# Designing a nanobody against toluene 4-monooxygenase protein C

An arginine sits on a loop of toluene 4-monooxygenase protein C from Actinomycetospora, with a threonine, an isoleucine and an aspartate close by. The starting nanobody meets that arginine with its CDR3 loop, hydrogen bonds to the aspartate from CDR1, and covers the isoleucine with CDR2 and a framework leucine.

Target: MPESTYTPVASLETVRERATTAVTVSGRRVLLVHVDGEVHAYDNRCPHRAWPLERGTLADGVLTCANHRYTFDAATGRGIDAGGCDLVAYPCRVDDEGTVAVAVPRGRALDLDRGRGPTLGT

Starting nanobody: QLQLVESGGGLVQPGGSLRLSCEASGFTVSSSSMYWYRQAPGKQRELVAFISTGGRTKYADSVKGRFTISRDNAKNTVYLQMNSLRPEDTAIYYCVTVGSVGGSKPDYWGKGTPVTVSS

The predicted pose of the binder on its target:
């Protein structure tokens, strides 16, 4: 397998205590959720219009985007009522000491540049 | 070996009720997101009901207030209670569990159970 770099981003305790936890990893905003004893990492941008998912709600394993009320199954990343869109997932692990780490491809961190490359509206 | 077996479909009059069952083997329904889809002849498959691992439910607008998804963890079974049935509910109903986005696990579909709502 290609080498993946996992970046420590949070404690498991912190992620369990909150509905969602947003962190920045290599320039990319990542949403962490705890569902049924597991931590999942998703791109923080709602796939429809890139609204920050951290401003939505997570209740009983259902993540709801604040814009247009799209809903996602937080355990799998699949859209429920989301216009056919799914979340973008990142590899995520929790070590024996309760450290949550996420792997984000470094080249993609620069896709959030200011005025370079295609914009999301195009 | 993961398997999903639906049962409980059949012919029912408008206004009637049916309870569909989906017995799972090879995984635990209480720790999985579970879905009911349906497909009428000549139509695309549509999501009917969803139950999250945390027990939260979601329904298609066309069935809200009439259908209820639930599960019995001791029997490893998911149910769809269908009340006030209408002819437009006629379809093959599928029990589904999905793999995580970005993962290697495939989606699993039952073979389906037909429901016909007709006089």
């Amino acid at each position: 397998m290609p080498e993946s770099t996992y970046t420590p981003v949070a404690s498991l305790e912190t992620v369990r205590e909150r509905a969602t936890t947003a962190v920045t990893v290599s320039g990319r905003r990542v949403l962490l959720v705890h569902v049924d004893g597991e931590v999942h990492a998703y791109d923080n941008r709602c796939p429809h219009r890139a609204w920050p998912l951290e401003r939505g709600t997570l209740a009983d394993g259902v993540l709801t985007c604040a814009n247009h009320r799209y809903t996602f199954d937080a355990a799998t990343g699949r859209g429920i009522d989301a216009g056919g869109c799914d979340l973008v997932a990142y590899p995520c692990r929790v070590d024996d000491e309760g450290t949550v780490a996420v792997a984000v491809p470094r080249g993609r961190a620069l896709d959030l540049d200011r005025g370079r490359g295609p914009t999301l509206g195009t | 070996q993961l398997q999903l077996v639906e049962s409980g479909g059949g012919l029912v009059q408008p206004g009637g009720s049916l309870r569909l069952s989906c017995e799972a083997s090879g995984f635990t329904v209480s720790s999985s997101s579970m879905y009911w889809y349906r497909q009428a002849p000549g139509k695309q498959r549509e999501l009917v009901a969803f139950i999250s691992t945390g027990g939260r439910t979601k329904y298609a607008d066309s069935v809200k207030g009439r259908f209820t998804i639930s599960r019995d963890n001791a029997k490893n079974t998911v149910y769809l209670q269908m009340n006030s049935l209408r002819p437009e509910d006629t379809a093959i109903y599928y029990c589904v569990t999905v793999g995580s986005v970005g993962g290697s696990k495939p989606d699993y579909w039952g073979k389906g159970t037909p429901v016909t709502v007709s006089s």

All structures and outcomes here come from computation, and none from experiment. Residues are numbered sequentially along each chain, not by an antibody scheme. Mutations are always in the nanobody, and each mutant is built from and compared with the current lead, the best design up to that point.

Mutant 1. K105->R replaces a CDR3 lysine that has no lasting contact with the target. Predicted affinity rises, and this becomes the current lead. The arginine finds no steady partner either, so the contacts do not explain the gain.

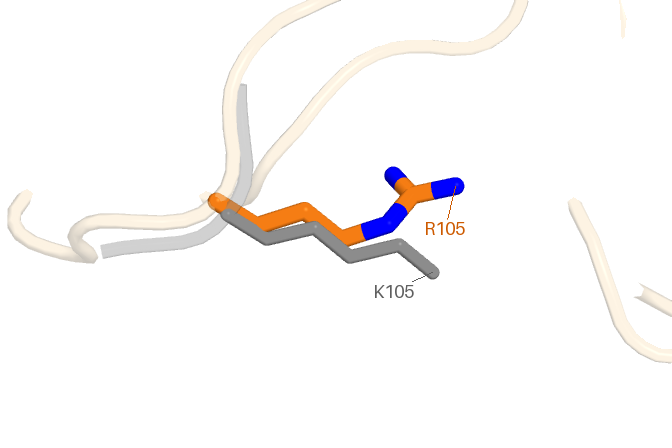
K105->R, with the old side chain gray and the new one orange; target residues, blue in other close-ups, are too distant to draw. The close-ups each come from a single predicted structure, whose polar contacts are dashed; the description keeps to bonds found in a majority of the models.

Mutant 2. T53->R changes a CDR2 threonine that hydrogen bonds to and rests against target D36, while V96->Y changes a CDR3 valine with no stable target contact. Predicted affinity falls sharply, and both are dropped. No reliable binding arrangement emerges. Losing the D36 bond or accommodating either larger side chain could be responsible.

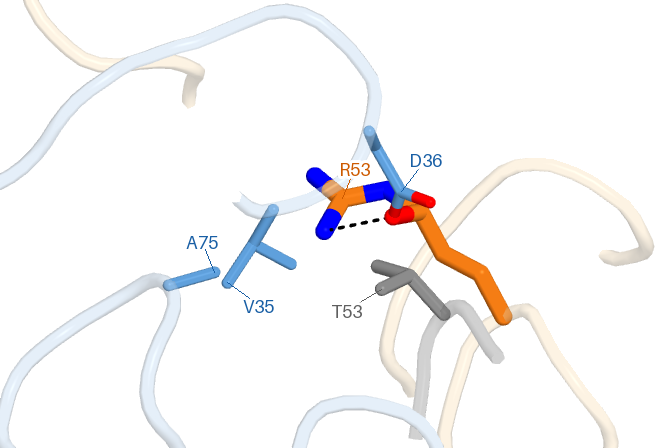
T53->R beside target V35, D36 and A75.

Mutant 3. S33->D alters the CDR1 serine that hydrogen bonds to target D73, and T53->R again replaces the partner of target D36. The pair is predicted to destabilize the complex severely and is discarded. The nanobody cannot be placed with confidence. An aspartate may repel D73, though T53->R could account for the loss by itself.

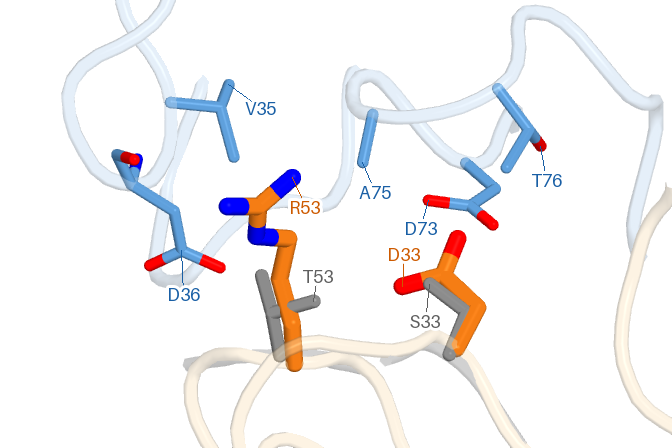
S33->D and T53->R, overlaid on the earlier pose near target D36, D73 and T76.

Mutant 4. G103->D puts an acid in place of a CDR3 glycine that makes no regular contact. This is expected to hurt, so the glycine stays. The aspartate gains no partner, leaving the contacts uninformative; perhaps the loop needs glycine's flexibility.

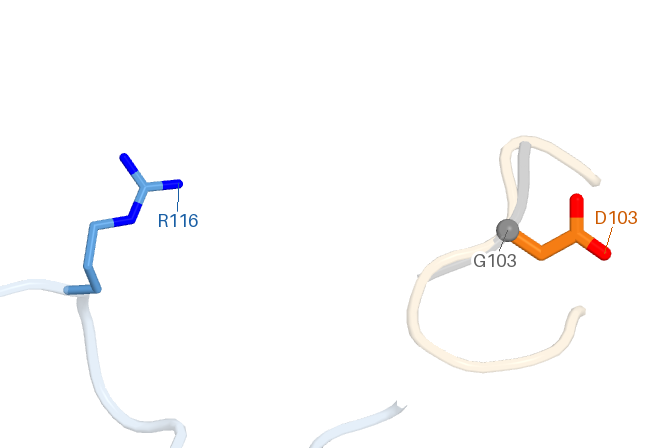
G103->D with target R116.

Mutant 5. V29->I enlarges a CDR1 residue with no steady contact, and R56->S shortens a CDR2 arginine lying against target V62. Predicted affinity is essentially unchanged, and the current lead stands. I29 remains unengaged, while S56 only grazes target A59, D60 and V62. The long arginine appears dispensable.

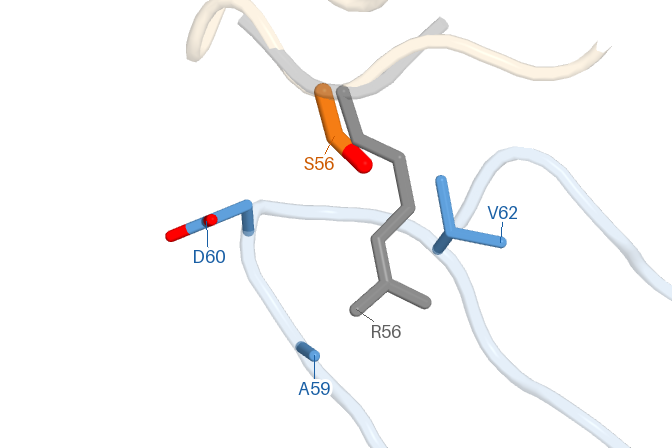
R56->S near target A59, D60 and V62.

Mutant 6. S33->L swaps the CDR1 hydroxyl that bonds to target D73 for a hydrophobic branch. The modelled interface deteriorates badly, and serine is retained. With no dependable pose, the reason is an inference: leucine cannot make the hydrogen bond and may crowd the charged D73.

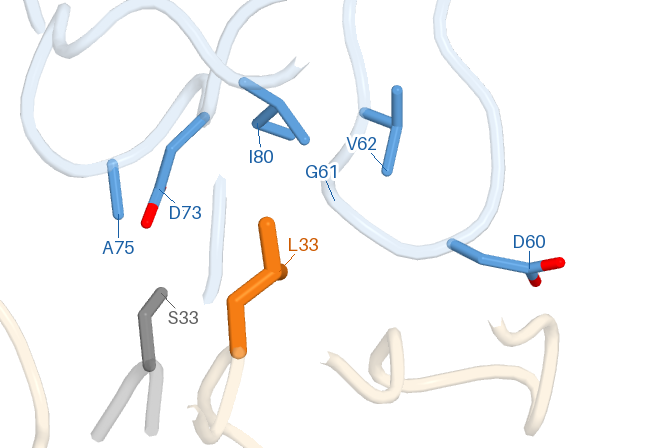
S33->L among target V62, D73, A75 and I80.

Mutant 7. Y35->N shortens the other CDR1 hydrogen bond partner of target D73, while G102->S and G103->R replace CDR3 glycines without steady contacts. Together they are predicted to weaken binding, and none is kept. The nanobody shifts and N35 loses hold of the target. S102 hydrogen bonds to target H40, lies against H40 and Y42, and pairs backbones with T76. R103 forms a salt bridge with target E38 and bonds to the V39 backbone. These additions seemingly fail to repay the loss of the tyrosine or of loop flexibility.

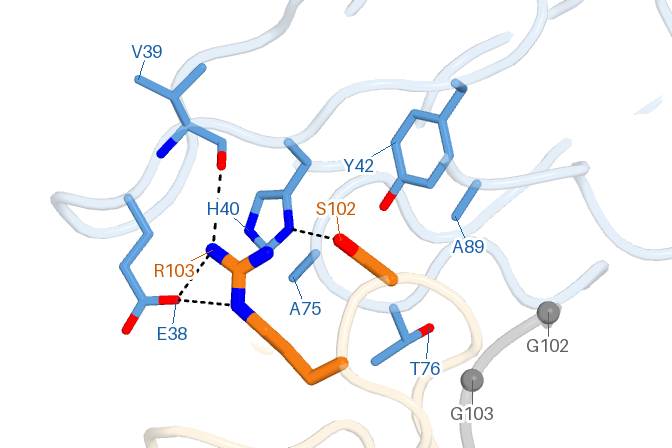
G102->S and G103->R with target E38, V39, H40, Y42 and T76.

Mutant 8. G54->D changes a CDR2 glycine that brushes target D60, and D107->H changes the CDR3 aspartate that forms a salt bridge with target R78. Predicted affinity falls steeply, leaving the current lead in place. No convincing complex forms. An acid near D60 and the removal of R78's counter-charge are both plausible causes.

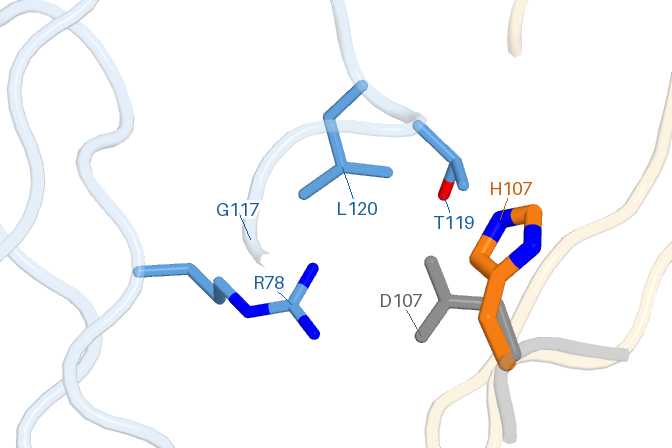
D107->H, overlaid on the earlier pose near target R78, T119 and L120.

Mutant 9. R56->A trims the CDR2 arginine resting on target V62, and D107->E lengthens the acid paired with target R78. The modelled interface improves, and both mutations enter the current lead. In a shifted pose, A56 sits against target D60, and E107 keeps the salt bridge while also packing against R78, despite nearing the like-charged target D86. Nanobody Y35 and Y37 now engage R78, and K58 reaches target V62. Meanwhile, nanobody V98 and G99 release R78, and S100 leaves target T76. Better seating of R78 may explain the gain, but neither mutation is tested alone.

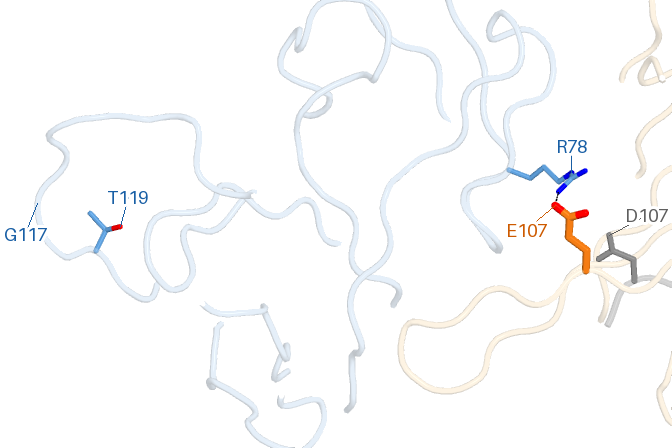
D107->E with target R78, G117 and T119.

Mutant 10. S52->E replaces a CDR2 serine in light contact with target D60. The mutation is expected to hurt greatly and is rejected. The pose becomes uncertain, possibly because a longer, negative side chain is pushed toward another acid.

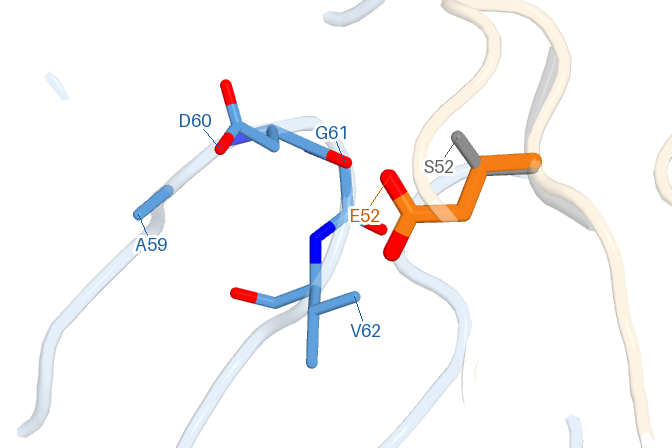
S52->E, overlaid on the earlier pose beside target D60, G61 and V62.

Mutant 11. In CDR3, V98->I extends a valine touching target T76, and S100->L replaces a serine that now lacks a steady contact. The pair is predicted to strengthen binding and is carried forward. I98 reaches both target T76 and R78, and L100 also leans on T76, although nanobody E107 stops packing against R78. More nonpolar surface around this target loop is the likely benefit.

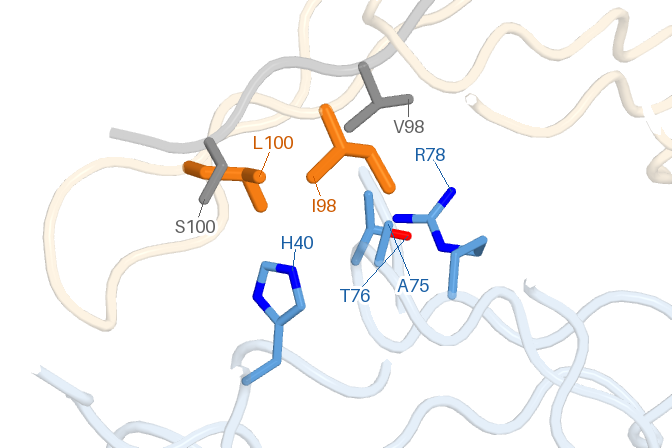
V98->I and S100->L with target H40, T76 and R78.

Mutant 12. Three glycines change: G54->L in CDR2, where the glycine skims target D36; G99->R in CDR3, where it has no stable partner; and G102->L, also in CDR3, where it grazes target P91. The set is predicted to stabilize the complex and becomes the current lead. The pose moves, with L54 settling against target D36 and D60. R99 stays unengaged, and L102 only brushes target Y6, P91 and C92. Nanobody L100 gains target Y42 and A89, while R105 stops packing against target T76 and nears the positive R78. The new packing by L54 and L100 may drive the gain, though the mutations cannot be separated.

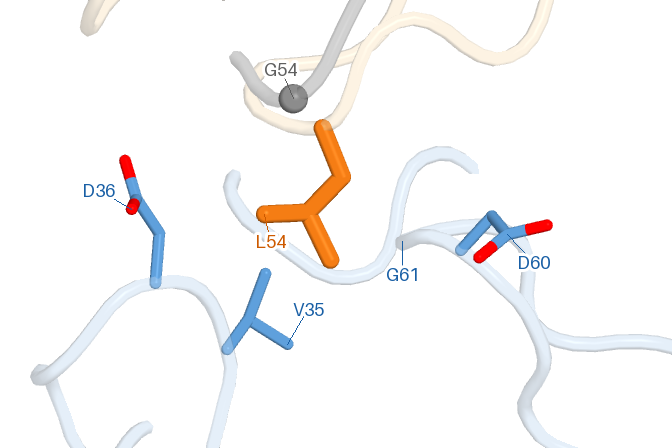
G54->L beside target V35, D36, D60 and G61.

Mutant 13. In CDR2, F50->R replaces the ring covering target D73 and I80, and L54->N replaces the leucine against target D36 and D60. Predicted affinity plunges, and neither survives. No trustworthy pose is found. Both mutations trade hydrophobic packing for polar groups, so either could be at fault.

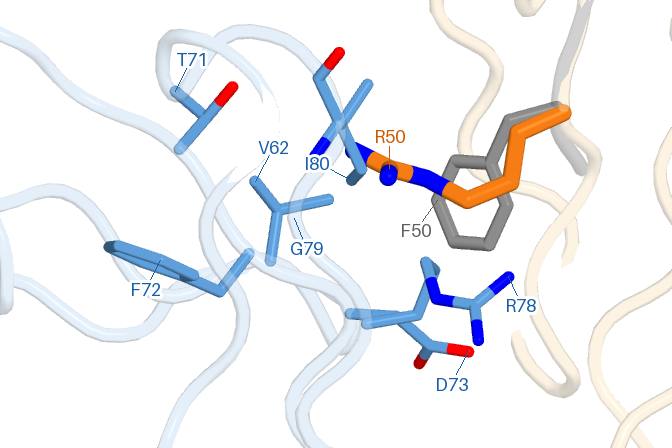
F50->R, overlaid on the earlier pose near target D73, R78 and I80.

Mutant 14. S31->V changes a CDR1 serine that just reaches target D36, while F50->R again removes the ring over target D73 and I80. This is predicted to weaken binding drastically, and the current lead is unchanged. The pose is again unresolved. F50->R is the common suspect, although never tested alone: arginine might attract D73, but probably covers I80 poorly.

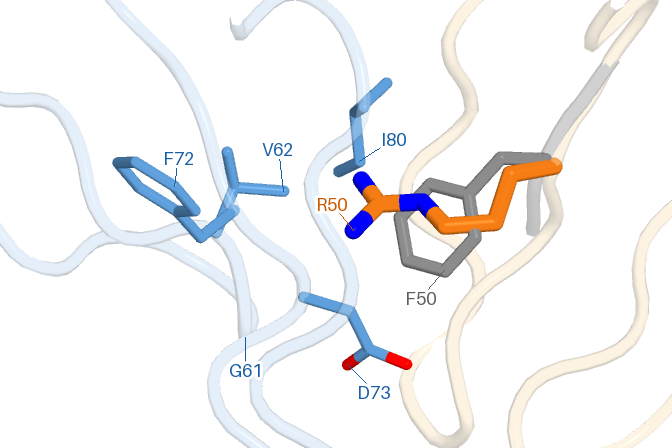
F50->R, overlaid on the earlier pose with target V62, F72, D73 and I80.

Mutant 15. L54->Y and K58->I alter CDR2 residues that touch target D36 and D60, and V62 and I80, respectively. I98->N alters the CDR3 contact with target T76 and R78. The modelled interface deteriorates, and the set is dropped. Y54 adds target V35, G61 and a bond to the D36 backbone, and I58 adds target T71, but N98 loses R78. Among other rearrangements, nanobody Y35 loses a bond to target T76, and L100 leaves target A89. A polar residue at 98 may cost more than CDR2 gains, but its effect is not isolated.

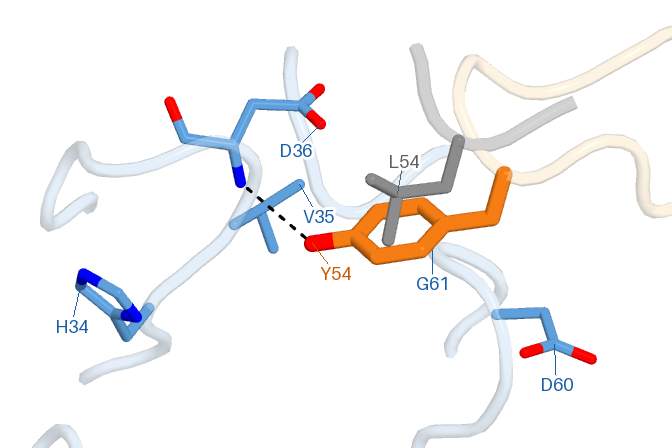
L54->Y among target V35, D36, D60 and G61.

The best design overall is mutant 12, with predicted affinity far above that of the start and a confidently modelled interface. It carries G54->L, R56->A, V98->I, G99->R, S100->L, G102->L, K105->R and D107->E.

Final nanobody: QLQLVESGGGLVQPGGSLRLSCEASGFTVSSSSMYWYRQAPGKQRELVAFISTLGATKYADSVKGRFTISRDNAKNTVYLQMNSLRPEDTAIYYCVTIRLVLGSRPEYWGKGTPVTVSS

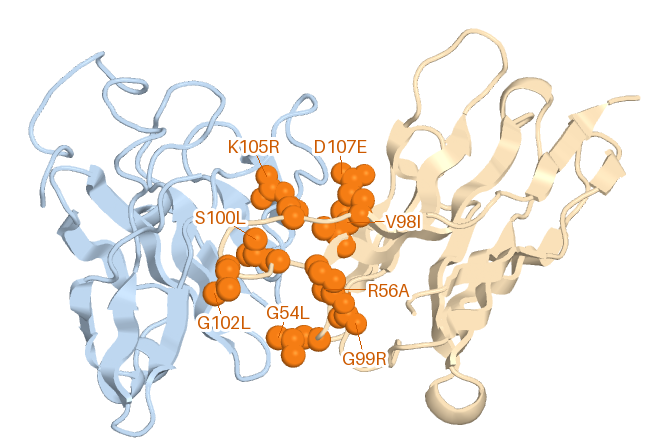
The final complex, with the target pale blue, the nanobody pale orange and the mutated side chains as orange spheres.

The predictions favor a binder that surrounds target D73, T76, R78 and I80. D73 takes hydrogen bonds from the hydroxyls of nanobody S33 and Y35, while nanobody F50, L47 and K58 cover I80. Target R78 suits an acid at binder position 107, supported by Y35 and Y37. Hydrophobic side chains at 98 and 100 enclose target T76, and in the final model nanobody R105 forms a salt bridge with target D86. Along the target's D36 and D60 edge, uncharged binder residues fare best: serine at 52, threonine at 53, leucine at 54 and alanine at 56.

The predictions disfavor leucine at binder position 33 and acids at 52 or 103. Less directly, the combined mutants argue against acids at 33 or 54, arginine at 50 or 53, and asparagine at 35, 54 or 98. Extra contacts at the rim are not expected to help when they come at the expense of those around target D73 and R78.